# Design review: a nanobody against a winged helix-turn-helix domain

The target was a winged helix-turn-helix domain-containing protein from Gammaproteobacteria, and the sequence used may be just one domain of it.

Target sequence: AGRSRAVPAHQLRGRRRLTRKEYAVLAALARHLGRVVTQQQLLKDIWGPTHVEDTHYLRVVVGHLRQKLGDDPASPRFLVTEAGVGYRLRDS

Starting nanobody (VHH): QVQLVESGGGMVQPGGSLRLSCAASGFISSDAWMSWVRRAPGKGPEWVSSINQSTDIMLYADSVKGRFTISRDNAKNTLYLQMNSLKPEDTALYYCAKGQSVTGGNRRDWGQGTQVTVSS

This is the structural model for those sequences.
């Protein structure tokens, strides 16, 4: 990817943009940094109340966020899945 | 011990600008997510902005997006909030936080705050 190659540091930042949904999910988790945000709350707040059961939408977005944060799903450092409950963003 | 000291607050007219600073000690701020949180008179804490460890992700509350810019200077272990186009509703006590959750009353990671007052 362009982030780690011979691209100037300034340009590297501009090439890794979050989509609207990715930004919204990450911002919701950052608002509650270190605490679990339920999948229902994330879906309701970001996709709307008619989508609170569409957990696959959220799962895809979280997967993309992990890639962009450089997080390893097998050993997550930043985005933690709380199985059956939701997600949290670790602060350290 | 983690210590955070906010400064740069003051009185400004609507449309004005202020730059808040947060001097961190007792930890390496570039190893943590850092946040700005504000508390308006009579209201609970409101998350304003966060910046990640590598300084390539900056997040903002909808109410300040496009007007406020979070940044950090790793050499000075200092977090900044540039506030432009200030409005009366931005009046609040502003805190910087290491990993602060808006829903938690977790005071261990907050500074004492710096007052911003926007009024004519």
């Amino acid at each position: 990817a362009g982030r780690s190659r011979a691209v100037p540091a300034h340009q590297l930042r501009g090439r890794r943009r979050l989509t609207r949904k990715e930004y919204a999910v990450l911002a919701a988790l950052a608002r509650h940094l270190g605490r679990v945000v339920t999948q229902q709350q994330l879906l309701k707040d970001i996709w709307g109340p008619t989508h609170v059961e569409d957990t696959h939408y959220l799962r895809v977005v979280v997967g993309h966020l992990r890639q962009k944060l450089g997080d390893d799903p097998a050993s997550p450092r930043f985005l933690v899945t709380e199985a059956g409950v939701g997600y949290r963003l670790r602060d350290s | 011990q983690v210590q955070l000291v906010e400064s740069g607050g003051g009185m400004v007219q609507p449309g004005g600008s202020l730059r808040l600073s947060c001097a961190a000690s007792g930890f390496i701020s570039s190893d943590a997510w850092m946040s700005w949180v504000r508390r308006a008179p009579g209201k609970g804490p409101e998350w304003v902005s966060s910046i990640n460890q590598s300084t390539d992700i900056m997040l903002y509350a909808d109410s300040v997006k496009g007007r406020f810019t979070i940044s950090r200077d790793n050499a000075k272990n200092t977090l900044y909030l540039q506030m432009n186009s200030l409005k009366p509703e931005d009046t609040a006590l502003y805190y910087c936080a290491k990993g602060q959750s808006v829903t938690g009353g977790n005071r261990r990671d907050w500074g004492q705050g710096t007052q911003v007052t926007v009024s004519s």

All structures and binding effects described here were computed, not measured. Residues are numbered sequentially along each chain, without an antibody numbering scheme.

The site combined helical target residues, including Tyr23, Leu26, Ala27, Arg31 and Leu69, with Leu33 in a loop and Leu89 on a strand. In the starting binder, Trp33 of CDR1 lay against target Leu33 and Leu89. From CDR2, Ile57 met target Leu26 and Leu69, while Leu59 covered Tyr23, Leu26 and Ala27. The binder's framework also took part: Trp47 rested on target Ala27 and Arg31, and target Tyr23 both touched Lys65 and formed a hydrogen bond with the backbone of Tyr60.

## The CDR2 turn near target Arg13

Trial 1 changed binder threonine 55 to lysine and aspartate 56 to glycine. Both original residues had only grazed target Arg13. The variant ranked far higher and became the current lead.

Lys55 formed a main-chain hydrogen bond with the backbone of target Arg13, bonded to the backbone of Leu69 and lay against Phe78. Gly56 lightly touched target Gln11, Leu12 and Arg13. Lysine's reach and glycine's flexibility may both have helped seat the turn, but their contributions could not be separated.

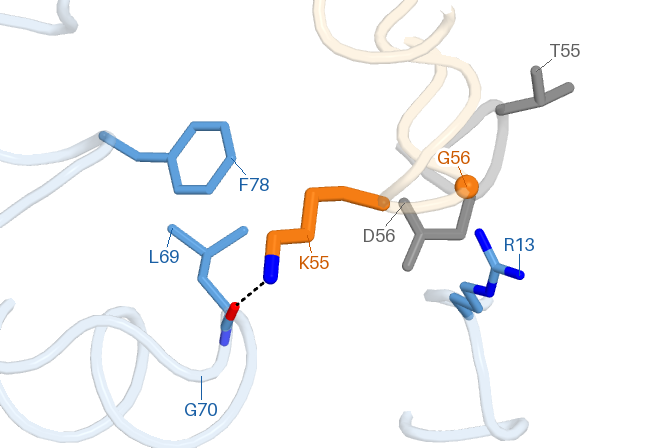
Threonine 55 to lysine and aspartate 56 to glycine near target Arg13, Leu69 and Phe78, with the old binder laid onto the new pose (old side chains gray, new ones orange, target residues blue). These views use one predicted model apiece and draw its polar contacts as dashes; the text goes by what most predictions agree on, which may be fewer bonds.

Trial 2 changed serine 54 to tyrosine. The serine's backbone had been hydrogen-bonded to target Arg13. The modelled interaction got much weaker. Tyr54 found no lasting partner, the binder shifted, and its Trp33 lost contact with target Leu33. A bulky ring probably did not fit the turn in its existing position.

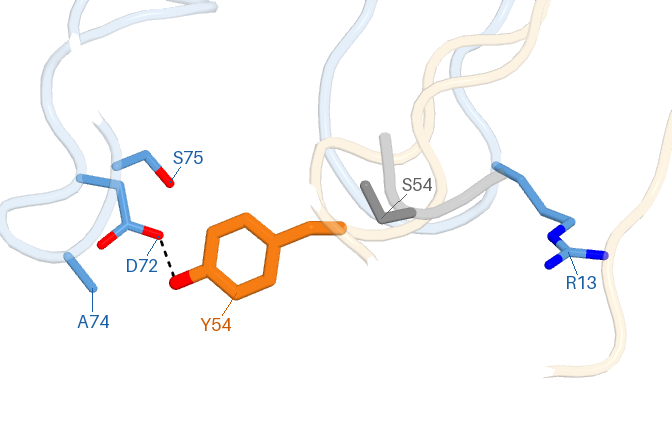
Serine 54 to tyrosine, with target Arg13, Asp72, Ala74 and Ser75.

## The surface facing target Leu33, Ala30 and Tyr23

Trial 3 combined tryptophan 33 to arginine with serine 50 to leucine. The tryptophan had rested on target Leu33 and Leu89, and the serine had just reached Ala30. This was a far poorer predicted binder than the current lead, and it could not be placed reliably on the target. Putting a charge against leucines was a plausible cause, as was crowding at position 50.

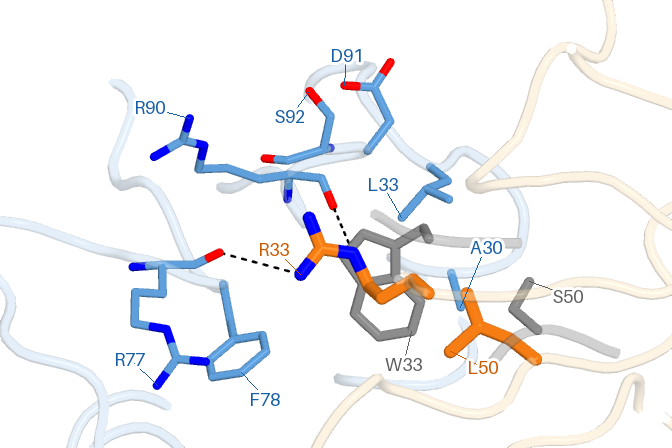
Tryptophan 33 to arginine and serine 50 to leucine, with target residues including Ala30, Leu33, Phe78 and Asp91.

Trial 4 changed tryptophan 33 to serine and, in CDR3, glycine 99 to tryptophan and glutamine 100 to asparagine. Besides the tryptophan's leucine contacts, Gly99 had brushed target Leu33 and Asp91, and Gln100 had leaned on Asp91. The variant ranked far lower, with no dependable bound arrangement. A tryptophan in CDR3 apparently could not stand in for the one removed from CDR1, though any of the changes might have done harm.

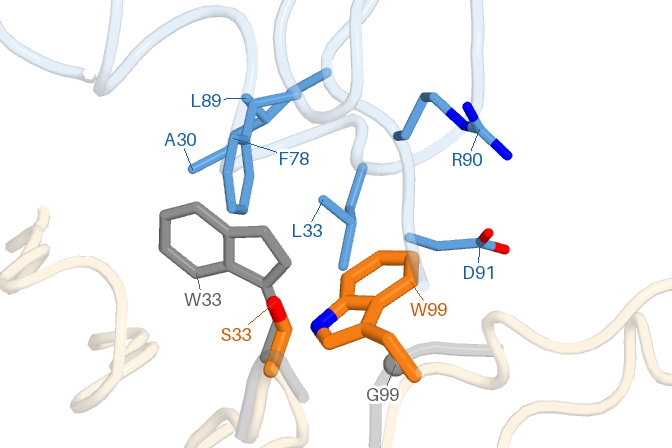
Tryptophan 33 to serine and glycine 99 to tryptophan near target Leu33, Leu89 and Asp91, with the variant laid onto the earlier design's pose.

Trial 5 made a single change, tryptophan 33 to tyrosine, at the same contact with target Leu33 and Leu89. It was predicted to weaken binding greatly, and the pose was again uncertain. Because even another aromatic residue fell short, this patch probably needed the broad, largely nonpolar face of the indole ring.

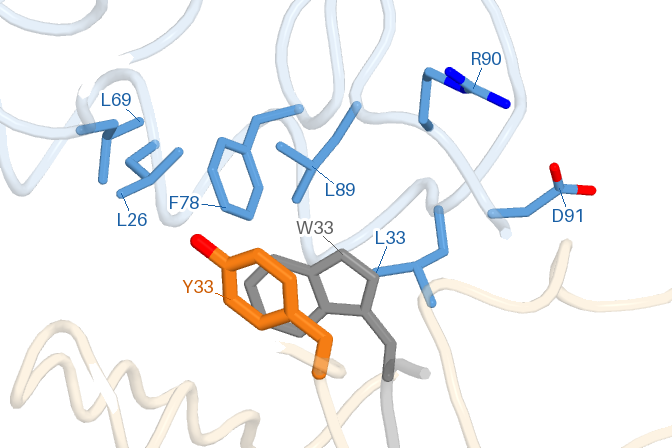
Tryptophan 33 to tyrosine, with target Leu26, Leu33, Leu69, Phe78 and Leu89.

Trial 6 changed serine 50 to glycine, removing a side chain that had only skimmed target Ala30. The ranking stayed about level, and the current lead was kept. Gly50 made no consistent contact, which suggested that the serine hydroxyl had contributed little.

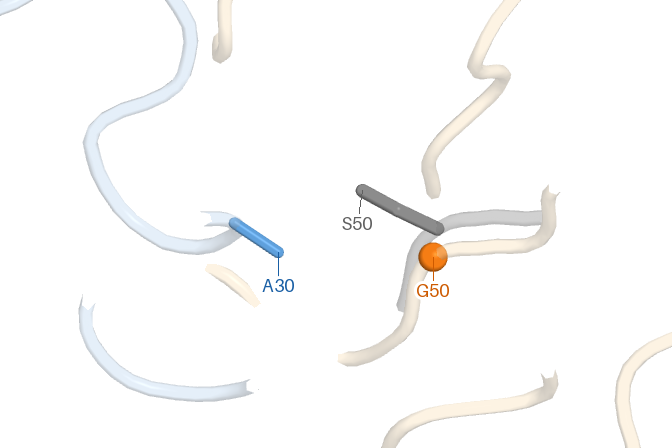
Serine 50 to glycine beside target Ala30.

Trial 7 changed leucine 59 to aspartate, where the leucine had covered target Tyr23, Leu26 and Ala27. The result was a much poorer predicted binder with no trustworthy pose. Aspartate likely gave up the nonpolar packing while bringing a charge that would be costly to bury against this helix.

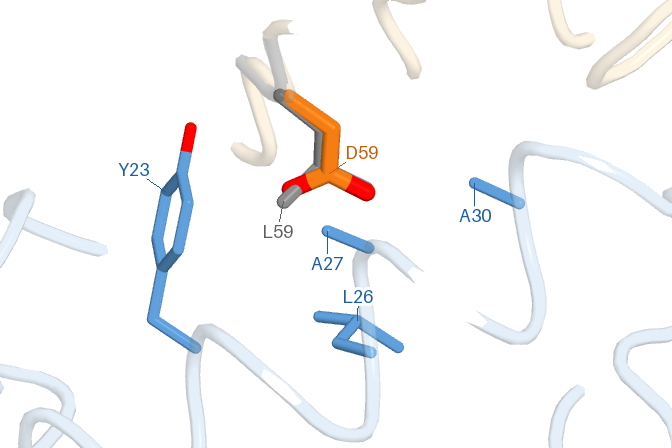
Leucine 59 to aspartate near target Tyr23, Leu26, Ala27 and Ala30, with the variant laid onto the earlier design's pose.

## CDR2 and its neighbouring loops

Trial 8 changed serine 54 to aspartate, at the residue whose backbone bonded to target Arg13. The variant ranked lower than the current lead. Asp54 held no stable contact, the pose moved, and binder Ile57 lost the packing it had with target Leu12 in the lead. A nearby arginine was thus no guarantee of a salt bridge, and the turn's geometry seemed to matter more than charge.

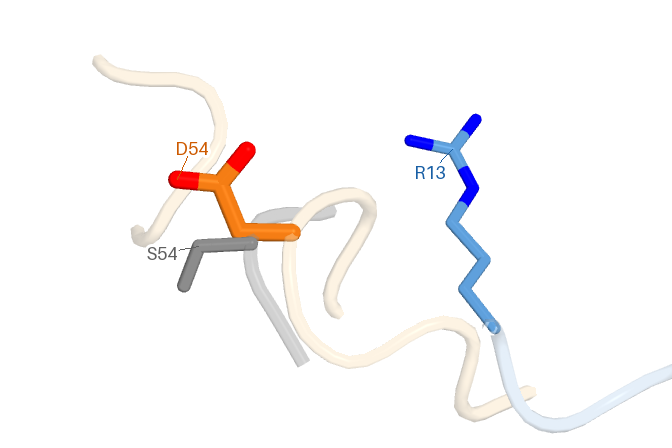
Serine 54 to aspartate beside target Arg13.

Trial 9 changed serine 50 to tyrosine, at the light contact with target Ala30. The modelled interaction became far weaker, and no reliable placement emerged. Since glycine had been tolerated and the leucine-containing variant had not, there was probably room here only for a small residue.

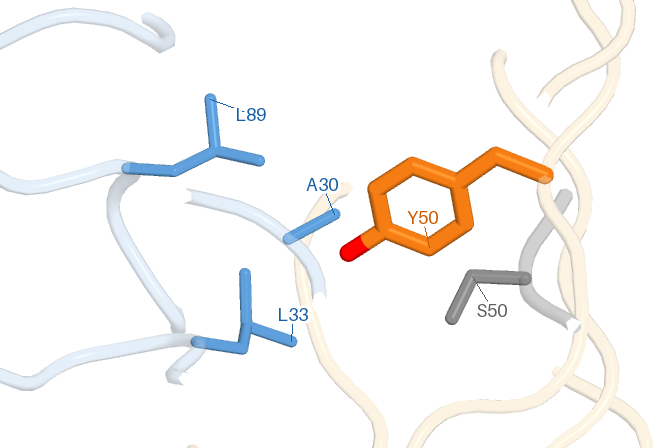
Serine 50 to tyrosine, with target Ala30, Leu33 and Leu89.

Trial 10 paired alanine 32 to tyrosine with glycine 56 to aspartate, the starting residue there. Ala32 had no regular contact, and Gly56 had skirted target Gln11, Leu12 and Arg13. Together the changes were predicted to weaken binding.

Tyr32 reached target Ser92, and binder Thr103 gained a hydrogen bond to Arg35. Asp56 kept the same faint contacts, but its neighbour Lys55 lost both target Leu69 and Phe78. That loss may have outweighed the gains, although neither change was tested alone.

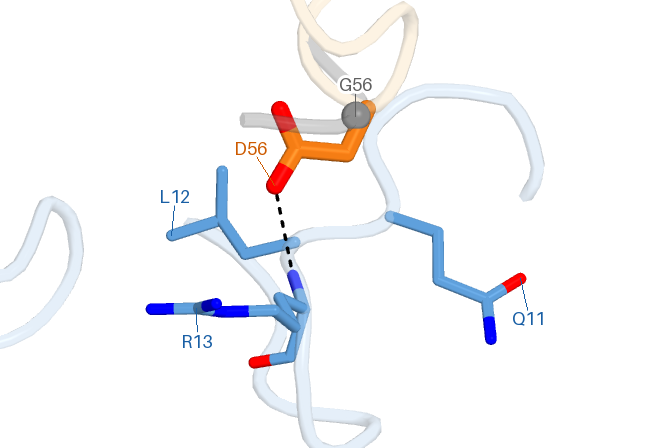
Glycine 56 to aspartate, with target Gln11, Leu12 and Arg13.

Trial 11 changed asparagine 52 to glycine, methionine 58 to threonine and glycine 99 to alanine. All had made marginal target contacts: Asn52 with Phe78, Met58 with Tyr23, and Gly99 with Leu33 and Asp91. This combination ranked far lower.

Gly52 had no steady partner, while Thr58 and Ala99 kept their predecessors' light contacts. The binder moved, separating its Trp33 from target Leu33 and its Lys55 from Leu69 and Phe78. One or more of the replaced residues may have supported the shape of the loops.

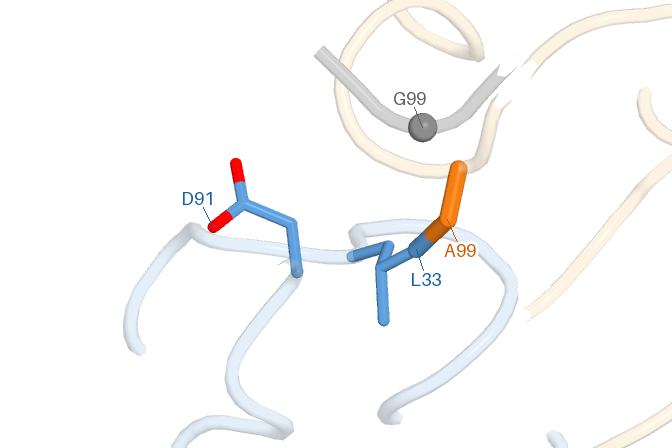
Glycine 99 to alanine near target Leu33 and Asp91.

## The patch around target Leu69 and the Asp91 edge

Trial 12 changed isoleucine 57 to tryptophan. In the current lead, the isoleucine sat among target Leu12, Leu26 and Leu69. Predicted binding weakened sharply. Trp57 hydrogen-bonded to the backbone of target Arg16 and met Leu18, Lys68 and Leu69, but it no longer packed against Leu12 or Leu26, and the pose shifted. The double ring was probably too large to fit without displacing the binder.

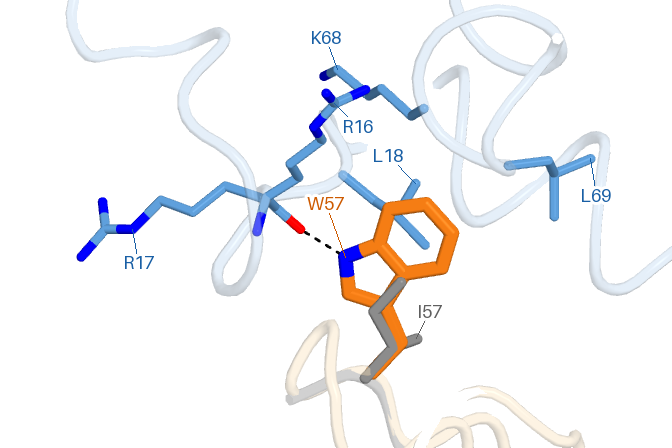
Isoleucine 57 to tryptophan near target Arg16, Leu18, Lys68 and Leu69, with the old binder laid onto the new pose.

Trial 13 changed serine 54 to arginine and glycine 56 to glutamate. The serine had supplied a backbone bond to target Arg13, and the glycine had lain loosely along Gln11 to Arg13. The pair gave a far poorer predicted binder.

In an altered pose, Arg54 came close to the like charge of target Arg77, Glu56 only grazed Leu12 and Arg13, and binder Lys55 lost its hold on Leu69 and Phe78. Repulsion may have contributed. As in trial 10, an acidic residue at 56 also coincided with the loss of the lysine's contacts.

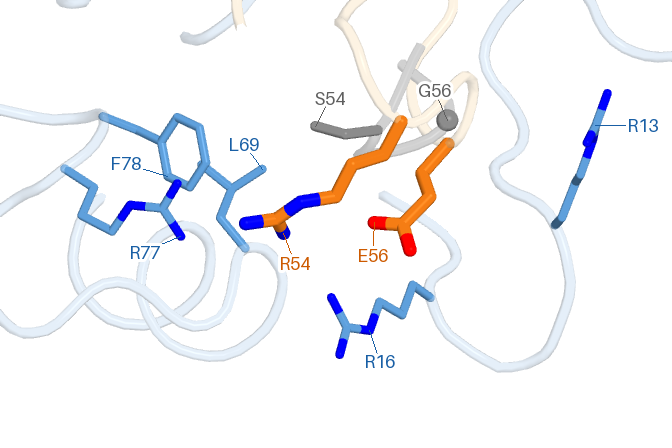
Serine 54 to arginine and glycine 56 to glutamate, with target Arg13, Arg16, Leu69, Arg77 and Phe78.

Trial 14 combined serine 54 to arginine with glycine 99 to lysine, replacing the partner of target Arg13 and a residue at the fringe of Leu33 and Asp91. The modelled interaction got weaker. Lys99 lay against target Asp91 and formed a salt bridge with it, but Arg54 had no persistent contact. Every replacement of Ser54 had lost the Arg13 bond, and the new salt bridge may have been too little compensation.

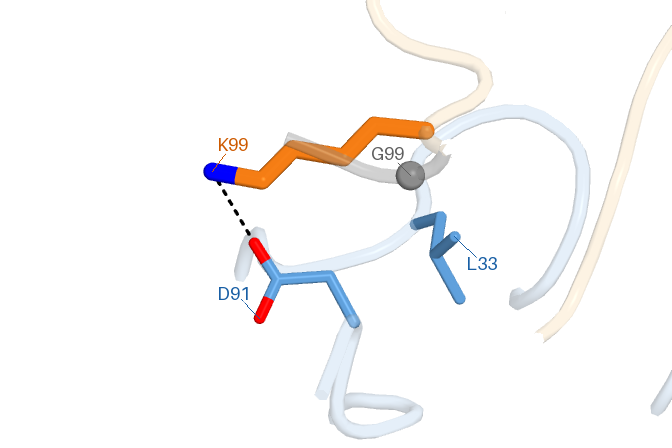
Glycine 99 to lysine near target Leu33 and Asp91.

Trial 15 changed isoleucine 57 to tyrosine, glutamine 100 to aspartate and threonine 103 to isoleucine. Ile57 had nestled among target Leu12, Leu26 and Leu69, Gln100 had rested on Asp91, and Thr103 had just reached Arg35. The variant ranked higher and became the current lead, carrying all three changes forward.

Tyr57 kept target Leu26 and Leu69, added Arg15 and Leu18, and hydrogen-bonded to the backbone of Arg16. Binder Trp33 gained packing with target Leu26, and the backbones of Trp33 and Gly56 bonded to Asp91 and Arg15, respectively. Asp100 only brushed target Leu33, Gly34 and Asp91, as Ile103 did Arg31. Unlike tryptophan, tyrosine reached Arg16 without giving up Leu26. That was a plausible source of the gain, though no variant isolated it.

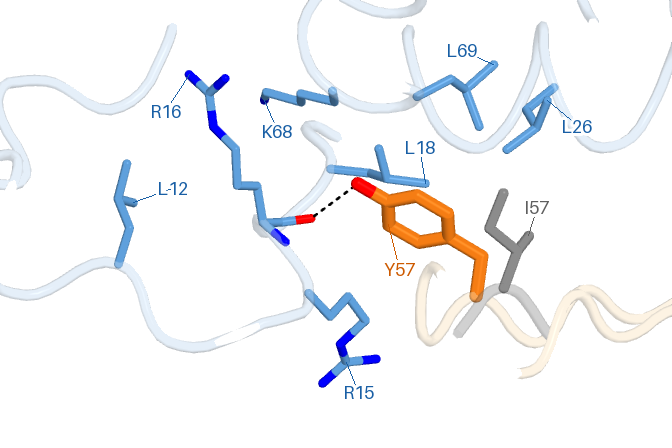
Isoleucine 57 to tyrosine, with target Arg15, Arg16, Leu18, Leu26 and Leu69.

Trial 16 changed asparagine 52 to leucine, where the asparagine had made only glancing contact with target Phe78. The change was predicted to strengthen binding and was kept. Leu52 settled against Phe78, while binder Trp33 lost a contact with that ring and Gly56 lost its bond to target Arg15. A nonpolar side chain likely suited the phenyl ring better than an amide did, enough to offset those losses.

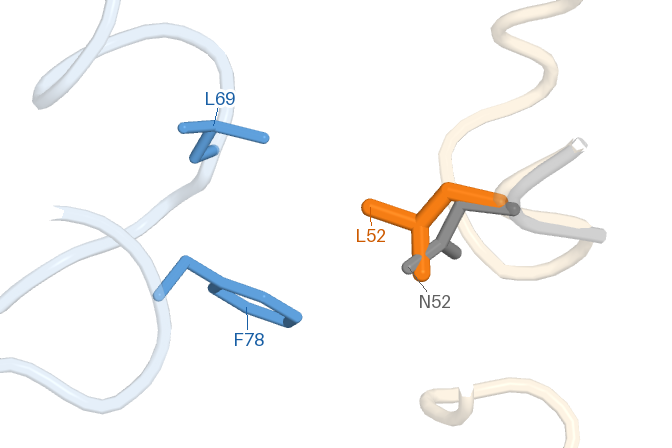
Asparagine 52 to leucine, with target Leu69 and Phe78.

## The interface as a whole

The trial 16 variant was the best overall and ranked far higher than the start. It carried Leu52, Lys55, Gly56, Tyr57, Asp100 and Ile103.

Final sequence: QVQLVESGGGMVQPGGSLRLSCAASGFISSDAWMSWVRRAPGKGPEWVSSILQSKGYMLYADSVKGRFTISRDNAKNTLYLQMNSLKPEDTALYYCAKGDSVIGGNRRDWGQGTQVTVSS

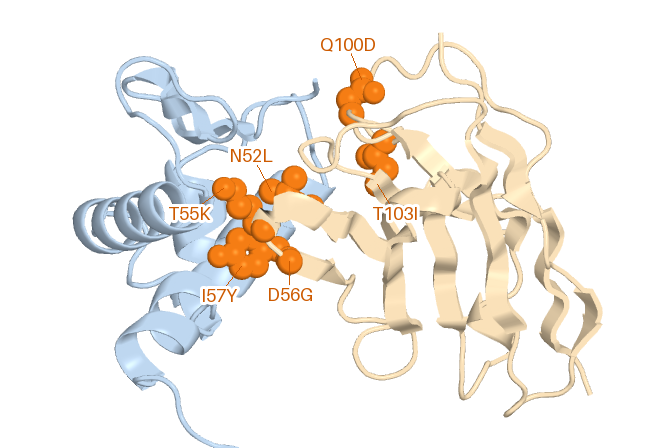
The whole final complex, with the target pale blue, the binder pale orange and the side chains that differ from the start as orange spheres.

Its interface was predicted with confidence. Binder Trp33, Tyr57 and Leu59 converged on target Leu26, while framework Trp47 covered Ala27, Ala30 and Arg31, and Tyr60 and Lys65 still held Tyr23. Binder Asp31 formed a salt bridge with target Arg77. Binder Asp100 lay against Leu33 and the like-charged Asp91, so its own value remained uncertain.

For this target, the predictions favored a largely nonpolar binding surface: tryptophan at binder position 33 for the leucine patch, leucine at 59 for the helix, and leucine at 52 for Phe78. They also favored designs with tyrosine at 57 and lysine at 55, side chains able both to pack and to bond to the target's backbone, though each arrived with other changes. Small residues were preferred around these, with serine or glycine at 50, serine at 54 and probably glycine at 56. The predictions argued against replacing Trp33, adding bulk at 50 or 54, putting tryptophan at 57, or placing an acid at 59 and perhaps at 56. New contacts at the rim did not raise the ranking when the CDR2 turn lost its own.